The target was an antibiotic biosynthesis monooxygenase from Chloroflexota, with the sequence: MYIVVVHSHIQPEHVERFREVTVENAEASRREAGCVRFDVIQQADDPTRFTFIEMFKSKEDGARHLETSHFTKWLEEAVPLMTEPRTRVIYQDVSLT

The starting antibody Fv, numbered sequentially along each chain, was: VH: EVQLVESGAEVKKPGSSVKVSCKASGGTSKYLDASWVRQAPGQGLEWMGRIYTVKGTIRYAQKFQGRVTITADESTSTAYMELSSLRSEDTAVYYCARDNVQYGAGALAYWGQGTTVTVSS VL: QSALTQPASVSGSLGQSVTISCTGTSSNIGGYNSVSWYQQHPGKAPNLMIYDDLTLPGVSNRFSGSKSGNTASLTISGLQAEDEADYYCSSYTDDDTLVFGGGTKLTVL

The two are predicted to dock like this:
């Protein structure tokens, strides 16, 4: 399992637009054959902070995700809404439901 | 695709300032960020700071805080780095660099050719 | 002095493998920190080779990056003469800044 955790910090005035464009990308991403999970969560006490939990069958499937038209569209629409560049970290599974 | 072109070499006296420009062309229609990295002769790479032009958010390395000013002009797709109170140890090549937004923070995929700044009395 | 510690030099024979280490702290490597690797030939700008665990397009799959705890590693397999260069790690820190390691000179024997 290839697990990517993404953190984004969003301009306060753009939080709703970011949710919209990110939900579209998440839905399209879940239709990728190599995508196992694509969850979008928002920090409860700071609505400007989002975390994505992305799981792919393989590292190659994770790389293919970066080439998709829905990811490219998300970059174009979401990156301008951020306060800082997003970060990503690779995780290993320990216990998954 | 994205190309970064810096201003020409500079020879400066101690105590003066230098301002290096970095013009982006090709590839993307948006100018999203500019980092400045320097390298003294025979030395390693040193990140100086960054501007994220979407918000105008600026971060400086603590070593350069108070001496460096990074700005951008989105209408010309040009970033600037100004270093004040120059000393001989500021003699270096100054690079501008830009993230490939496909990857995220710190993925400096696009580099200028470097600007040589020589500080001598 | 340098926030990220690299060996000053490493060497390997043609066709062998070499690993270059980059050690930091939980605030610049061990946490939510992306680590990158750059190759620099003399007189050239640095070239981004690795972002986190990804090898960039156009970069040979002989280059790979990994991270464990507070240490990141660049592994180069099947050493070739053109791999002789300086290699720098960098990390995106918890303070939204970037830091570089001191650099490692790779000599191919």
């Amino acid at each position: 399992m290839y697990i990517v955790v993404v953190h984004s910090h969003i301009q306060p005035e753009h939080v709703e637009r970011f949710r919209e464009v990110t939900v579209e990308n998440a839905e399209a991403s879940r239709r990728e054959a190599g995508c196992v999970r694509f969850d979008v969560i928002q920090q409860a006490d700071d609505p400007t902070r989002f975390t994505f939990i992305e799981m792919f069958k393989s590292k190659e499937d994770g790389a293919r995700h970066l080439e998709t038209s829905h990811f490219t569209k998300w970059l174009e629409e979401a990156v301008p809404l951020m306060t800082e560049p997003r970060t990503r970290v690779i995780y290993q599974d320990v216990s998954l439901t | 695709e994205v190309q970064l072109v810096e201003s020409g070499a500079e020879v400066k006296k101690p105590g003066s300032s230098v301002k290096v420009s970095c013009k982006a062309s090709g590839g993307t229609s948006k100018y999203l960020d500019a980092s400045w990295v320097r390298q003294a002769p025979g030395q390693g790479l040193e990140w100086m700071g960054r501007i994220y032009t979407v918000k105008g958010t600026i971060r400086y390395a603590q070593k350069f805080q108070g001496r460096v000013t990074i700005t951008a002009d989105e209408s010309t797709s040009t970033a600037y780095m100004e270093l004040s109170s120059l000393r001989s140890e500021d003699t270096a090549v100054y690079y501008c660099a830009r993230d490939n937004v496909q990857y995220g923070a710190g993925a400096l995929a696009y580099w200028g050719q470097g600007t040589t700044v020589t500080v001598s009395s | 002095q340098s926030a990220l510690t690299q060996p000053a030099s490493v060497s390997g024979s043609l066709g062998q493998s070499v690993t270059i280490s980059c050690t930091g702290t939980s605030s610049n490597i061990g946490g939510y920190n992306s680590v990158s690797w750059y190759q620099q030939h003399p007189g050239k700008a640095p070239n981004l080779m690795i972002y986190d665990d990804l090898t960039l397009p156009g970069v040979s799959n002989r280059f790979s990056g990994s991270k464990s705890g507070n240490t990141a590693s660049l592994t180069i397999s099947g050493l070739q003469a053109e791999d002789e260069a300086d290699y720098y790690c960098s990390s995106y820190t918890d303070d939204d800044t970037l830091v570089f390691g001191g650099g490692t000179k790779l000599t191919v024997l």

All structures and binding outcomes described here were computed, and none was checked by experiment.

The first variant combined heavy-chain R50→V with light-chain S34→I and L54→D, and it was predicted to bind worse than the starting design. Heavy-chain R50 had formed a salt bridge with target E84 and rested against target P85, whereas both light-chain residues had only grazed the target. The variant could not be placed reliably, so its new contacts were unknown. Loss of the charge pair was a plausible cause, although the mutations were not tested separately. The starting design remained the running best.

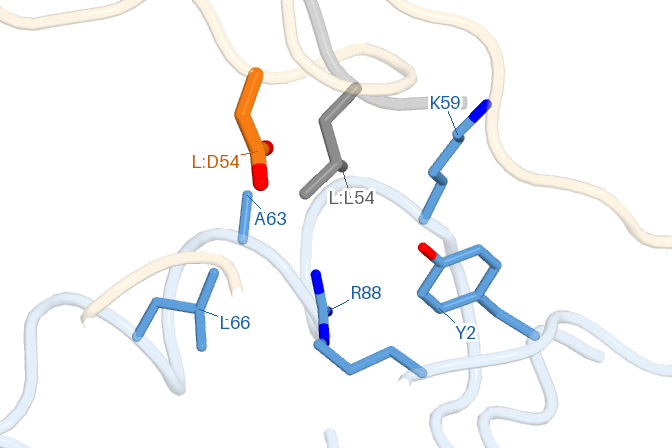
Light-chain L54→D is shown with target Y2, K59, L66 and R88, with the old side chain in gray, the new one in orange and the target residues in blue. These views use one predicted model apiece and draw its polar contacts as dashes; the description keeps to bonds found in a majority of the models.

Heavy-chain Y103→L, in CDR-H3, left predicted binding essentially unchanged and was not kept. The tyrosine had lain against target L66, while the leucine only brushed target R86 and R88. Heavy-chain Q102 also lost its packing with target L66, and heavy-chain K55 gained a salt bridge to target E13. Either these changes offset each other or the aromatic ring had contributed little.

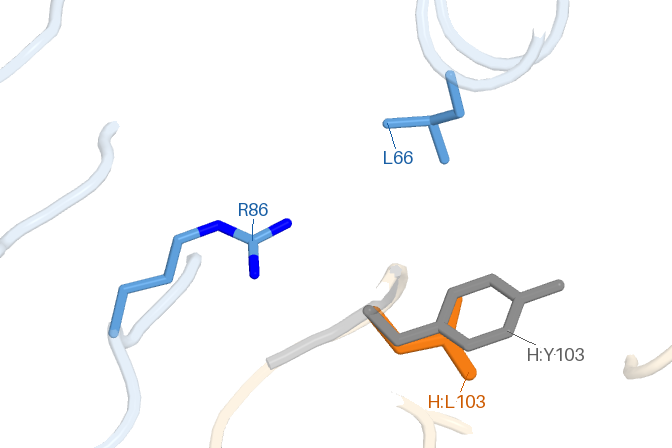
Heavy-chain Y103→L is shown beside target L66 and R86.

Light-chain D53→Y, in CDR-L2, was computed to be about neutral, and the running best did not change. The aspartate had hydrogen-bonded to target Y2, packed against target Y2 and I90, and made a backbone hydrogen bond to target K59. The tyrosine kept only the contact with I90, which suggested that those polar interactions were not essential in this pose.

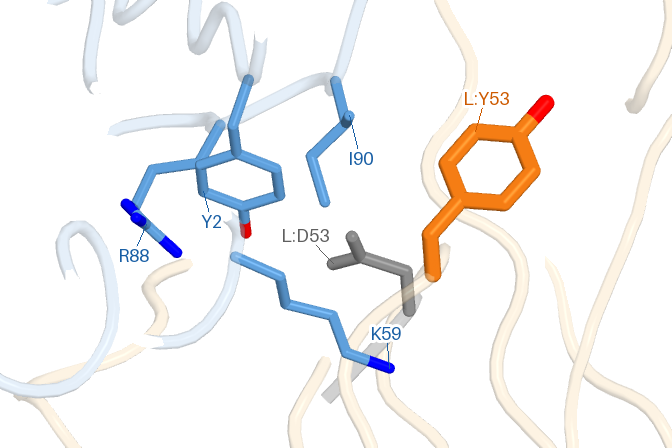
Light-chain D53→Y is shown among target Y2, K59, R88 and I90.

A variant pairing heavy-chain V54→D and Y103→L was predicted to bind better, and it became the running best with both mutations. The valine had touched target P80, but the aspartate had no stable partner, and the leucine made only glancing contacts. The gains appeared elsewhere: heavy-chain T57 formed a backbone-to-backbone hydrogen bond with target T83 and a hydrogen bond to target E84, and light-chain Y92 met target P85. Because Y103→L alone had been neutral, the benefit probably came from V54→D or from the pairing, perhaps by letting CDR-H2 settle differently against this target loop.

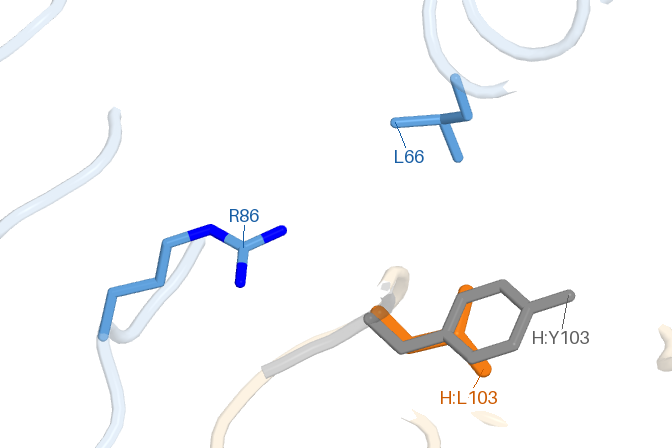
Heavy-chain Y103→L is shown with target L66 and R86.

Heavy-chain K55→F was computed to be strongly unfavorable relative to the new running best. The lysine had made only a marginal contact with target Q11, and the phenylalanine variant had no dependable pose. So light a contact did not explain so large a loss, although this part of CDR-H2 may need a charged or flexible side chain.

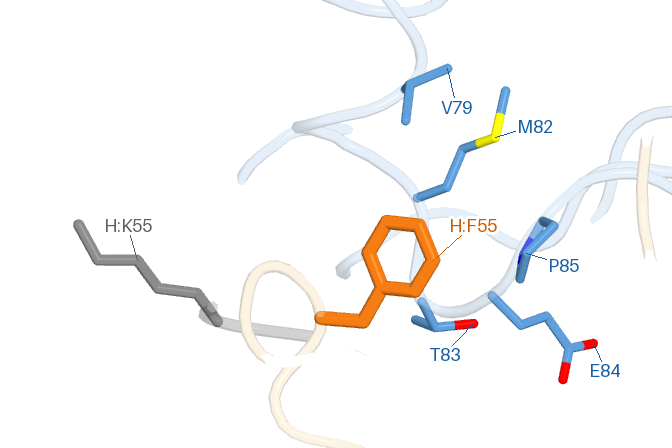
Heavy-chain K55→F is shown with target V79 and M82 through P85.

With heavy-chain Y52→F and L103→D, the design was predicted to bind far worse. Heavy-chain Y52 had lain along the target loop from M82 to P85, while heavy-chain L103 had sat at the fringe of target L66, R86 and R88. No reliable complex emerged for the variant. Phenylalanine kept the ring but removed the hydroxyl, and aspartate put a charge in place of a nonpolar group, so either could have been responsible.

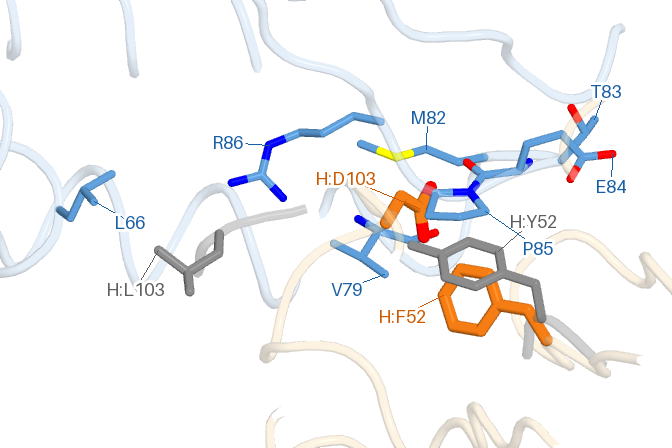
Heavy-chain Y52→F and L103→D are overlaid on the earlier pose, with target L66, V79 and M82 through R86.

Heavy-chain Y52→K and Q102→D, together with light-chain Y32→I, were computed to be highly unfavorable. Heavy-chain Q102 had hydrogen-bonded to the backbone of target L66, packed against target F71 and used its own backbone to bond with target R86. Light-chain Y32 had covered target V89 and Y91 and hydrogen-bonded to the latter. With these side chains and the ring of heavy-chain Y52 all replaced, the Fv had no well-defined position on the target, and the loss could not be assigned to one mutation.

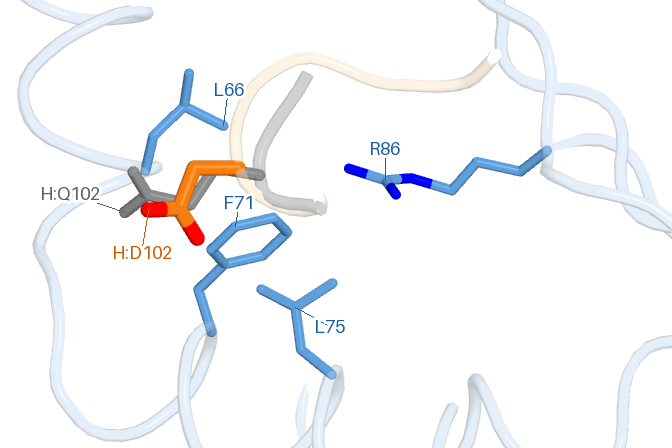
Heavy-chain Q102→D is overlaid on the earlier pose, with target L66, F71, L75 and R86.

The next variant carried heavy-chain L103→E and light-chain Y32→R and was predicted to bind much worse. It introduced charges where the leucine had skimmed the target and where the tyrosine had rested on target V89 and Y91. Arginine may have been a poor match for that largely nonpolar strand surface, but the pose was too uncertain to distinguish this from an effect of the glutamate.

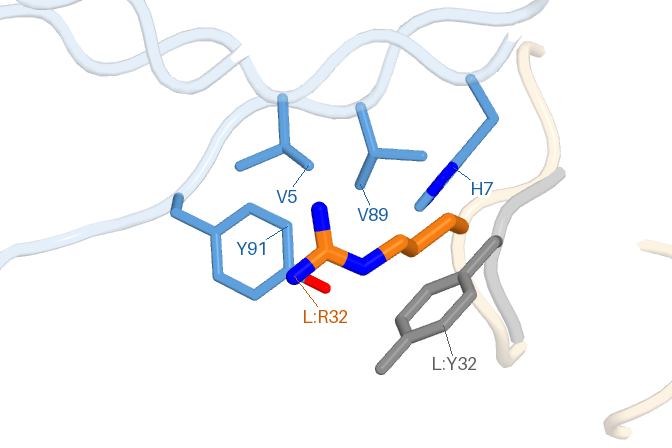
Light-chain Y32→R is overlaid on the earlier pose, with target V5, H7, V89 and Y91.

Combining heavy-chain Y52→I with light-chain Y32→G was computed to be very unfavorable. The variant removed aromatic packing from both the target M82–P85 loop and the strand bearing target V89, and it yielded no trustworthy complex. This result alone did not show which ring mattered.

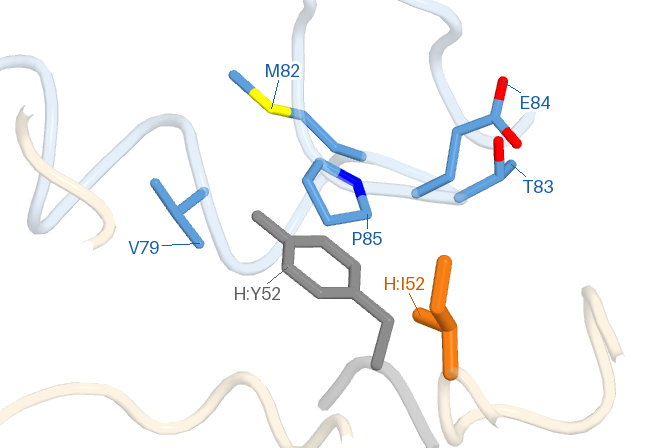
Heavy-chain Y52→I is shown against target V79 and M82 through P85.

Heavy-chain Y52→M, made on its own, was predicted to bind far worse. Replacing the tyrosine that had spanned target M82, T83, E84 and P85 was thus enough to leave the pose unresolved. Methionine is large and nonpolar, so hydrophobic bulk was apparently insufficient. A flat, rigid ring probably suited this stretch better, as aromatic faces often pack well against proline and peptide backbone.

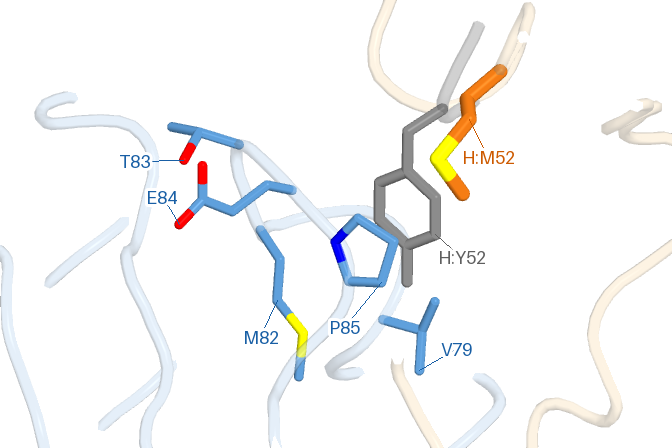
Heavy-chain Y52→M is shown beside target V79 and M82 through P85.

The pair heavy-chain Y52→L and L103→D was computed to be strongly unfavorable. No credible pose remained in which to examine the new side chains. The aspartate may have contributed, but the result fitted the inference that an aliphatic residue could not reproduce the tyrosine's fit along the target loop.

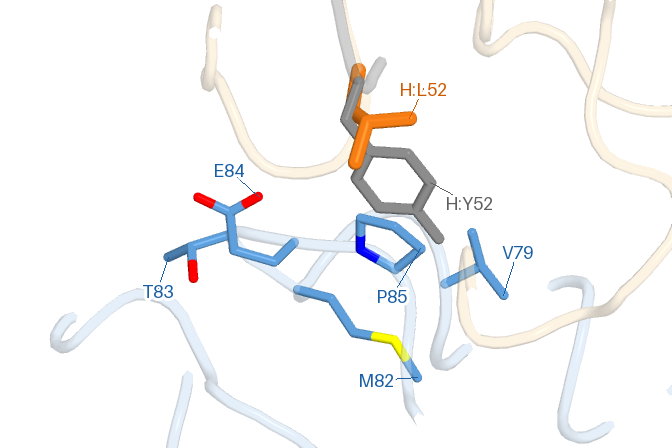
Heavy-chain Y52→L is overlaid on the earlier pose, with target V79 and M82 through P85.

Heavy-chain L103→Y and A105→E gave a variant that was predicted to bind much worse. Heavy-chain A105 had sat against target P85 and shared a backbone-to-backbone hydrogen bond with target R86, whereas the variant's placement was uncertain. Tyrosine and leucine had earlier been interchangeable at heavy-chain position 103, making the glutamate the likelier cause, though it was not isolated. It may have been too long for this close approach, or repelled by nearby target E84.

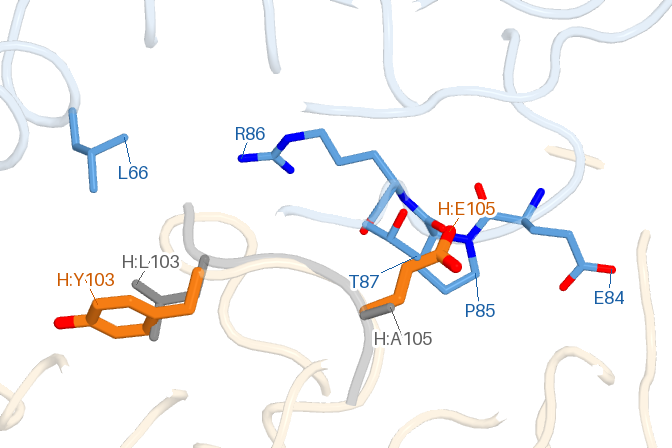
Heavy-chain A105→E and L103→Y are overlaid on the earlier pose, with target L66 and E84 through T87.

Light-chain Y32→G alone was computed to be favorable, and it was carried into the running best. Glycine gave up the tyrosine's packing and hydrogen bond at target V89 and Y91, retaining only faint contact with target R88 and V89. Light-chain Y92 also lost its contact with target P85. These losses did not explain the improvement, although glycine may have given CDR-L1 more room or flexibility. The result suggested that heavy-chain Y52→I had been the harmful mutation when the two were combined.

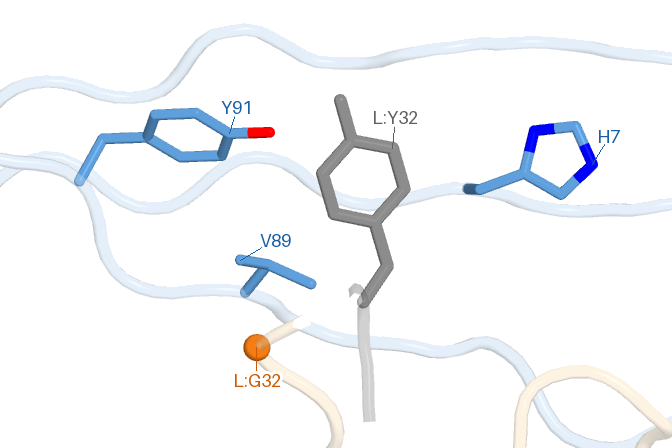
Light-chain Y32→G is shown with target H7, V89 and Y91.

Against this running best, the variant with heavy-chain T57→S and V101→P was predicted to bind worse. The threonine had shared a backbone hydrogen bond with target T83 and packed against target E84, whereas serine held no lasting contact. Proline touched target V79 but lacked the valine's backbone hydrogen bond to target R86. The pose shifted, separating heavy-chain R50 from target E84 and P85 and placing heavy-chain K55 near the like charge of target R49. New packing by heavy-chain D54 and K55 apparently did not compensate, and neither mutation was kept.

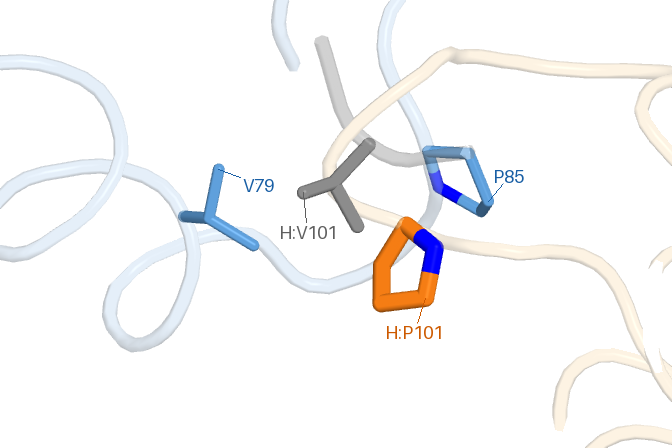
Heavy-chain V101→P is shown with target V79 and P85.

Heavy-chain V101→W and Q102→W, combined with light-chain D96→R, were computed to be highly favorable, and all three entered the running best. Heavy-chain W101 spread across target V79 and M82 through P85. Heavy-chain W102 gave up the glutamine's contacts with target L66 and lay against the target helix at L75, E76 and V79. Both positions kept their backbone hydrogen bonds to target R86. Light-chain D96 had placed a negative charge close to target E84, and arginine turned that pairing into a salt bridge. As the pose shifted, heavy-chain R50 released target E84 and P85, heavy-chain D99 met P85, and heavy-chain Y31 moved from target P80 to Q11. Broader nonpolar burial and better charge matching were both plausible contributors, but their shares could not be separated.

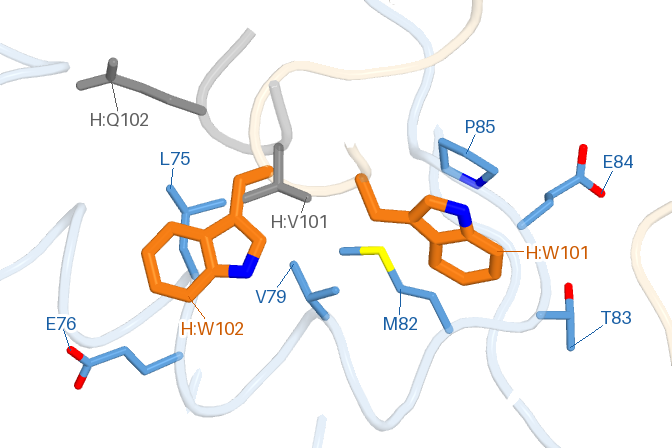
Heavy-chain Q102→W and V101→W are shown with target L75, E76, V79 and M82 through P85.

When heavy-chain W101→P and A105→N were introduced, the design was predicted to bind far worse, and the running best stood. Proline preserved the backbone hydrogen bond to target R86 but exchanged the tryptophan's broad coverage for a contact with target L75. Asparagine also kept its backbone bond and packed against target R86 and T87. The Fv moved again, restoring the salt bridge between heavy-chain R50 and target E84 while heavy-chain Y31 and D99 lost target Q11 and P85, respectively. Removal of the indole ring was a likely cause, although crowding by the asparagine could not be excluded.

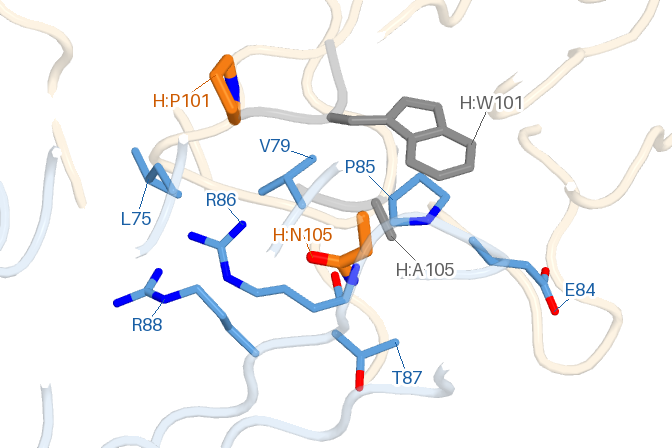
Heavy-chain W101→P and A105→N are shown with target L75, V79 and E84 through R88.

The best design overall carried heavy-chain V54→D, V101→W, Q102→W and Y103→L with light-chain Y32→G and D96→R. It had a confidently modelled interface and was predicted to bind far better than the starting design. Its sequence was: VH: EVQLVESGAEVKKPGSSVKVSCKASGGTSKYLDASWVRQAPGQGLEWMGRIYTDKGTIRYAQKFQGRVTITADESTSTAYMELSSLRSEDTAVYYCARDNWWLGAGALAYWGQGTTVTVSS VL: QSALTQPASVSGSLGQSVTISCTGTSSNIGGGNSVSWYQQHPGKAPNLMIYDDLTLPGVSNRFSGSKSGNTASLTISGLQAEDEADYYCSSYTDDRTLVFGGGTKLTVL

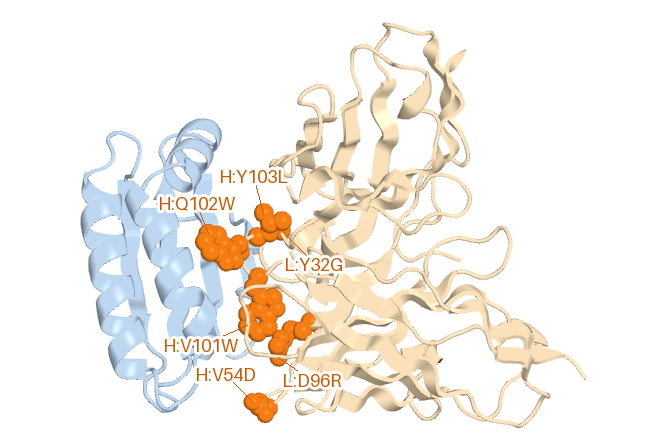
The whole final complex is shown with the target in pale blue, the binder in pale orange and the side chains that differ from the start as orange spheres.

Taken together, the predictions favored a binder that covered the target loop from M82 to R86 and the neighboring helix with aromatic side chains. Heavy-chain Y52 and W101 lay on the loop around target E84 and P85, and heavy-chain W102 reached target L75, E76 and V79. Backbone hydrogen bonds from heavy-chain positions 101, 102 and 105 held target R86, with a small alanine apparently suited to position 105. The favored model also matched the target's charges, pairing light-chain R96 with target E84, light-chain D52 with target R88 and light-chain D53 with target K59, although D53 had been replaceable in the starting design. At light-chain position 32, glycine was preferred to tyrosine, and in the final model its backbone bonded to that of target I90.

The clearest changes to avoid were heavy-chain Y52→M and K55→F, each computed to be very unfavorable alone. Every other replacement of heavy-chain Y52 also fared poorly, as did an acidic residue at heavy-chain 103, proline at heavy-chain 101 and a larger side chain at heavy-chain 105, but those warnings rested on variants with more than one mutation.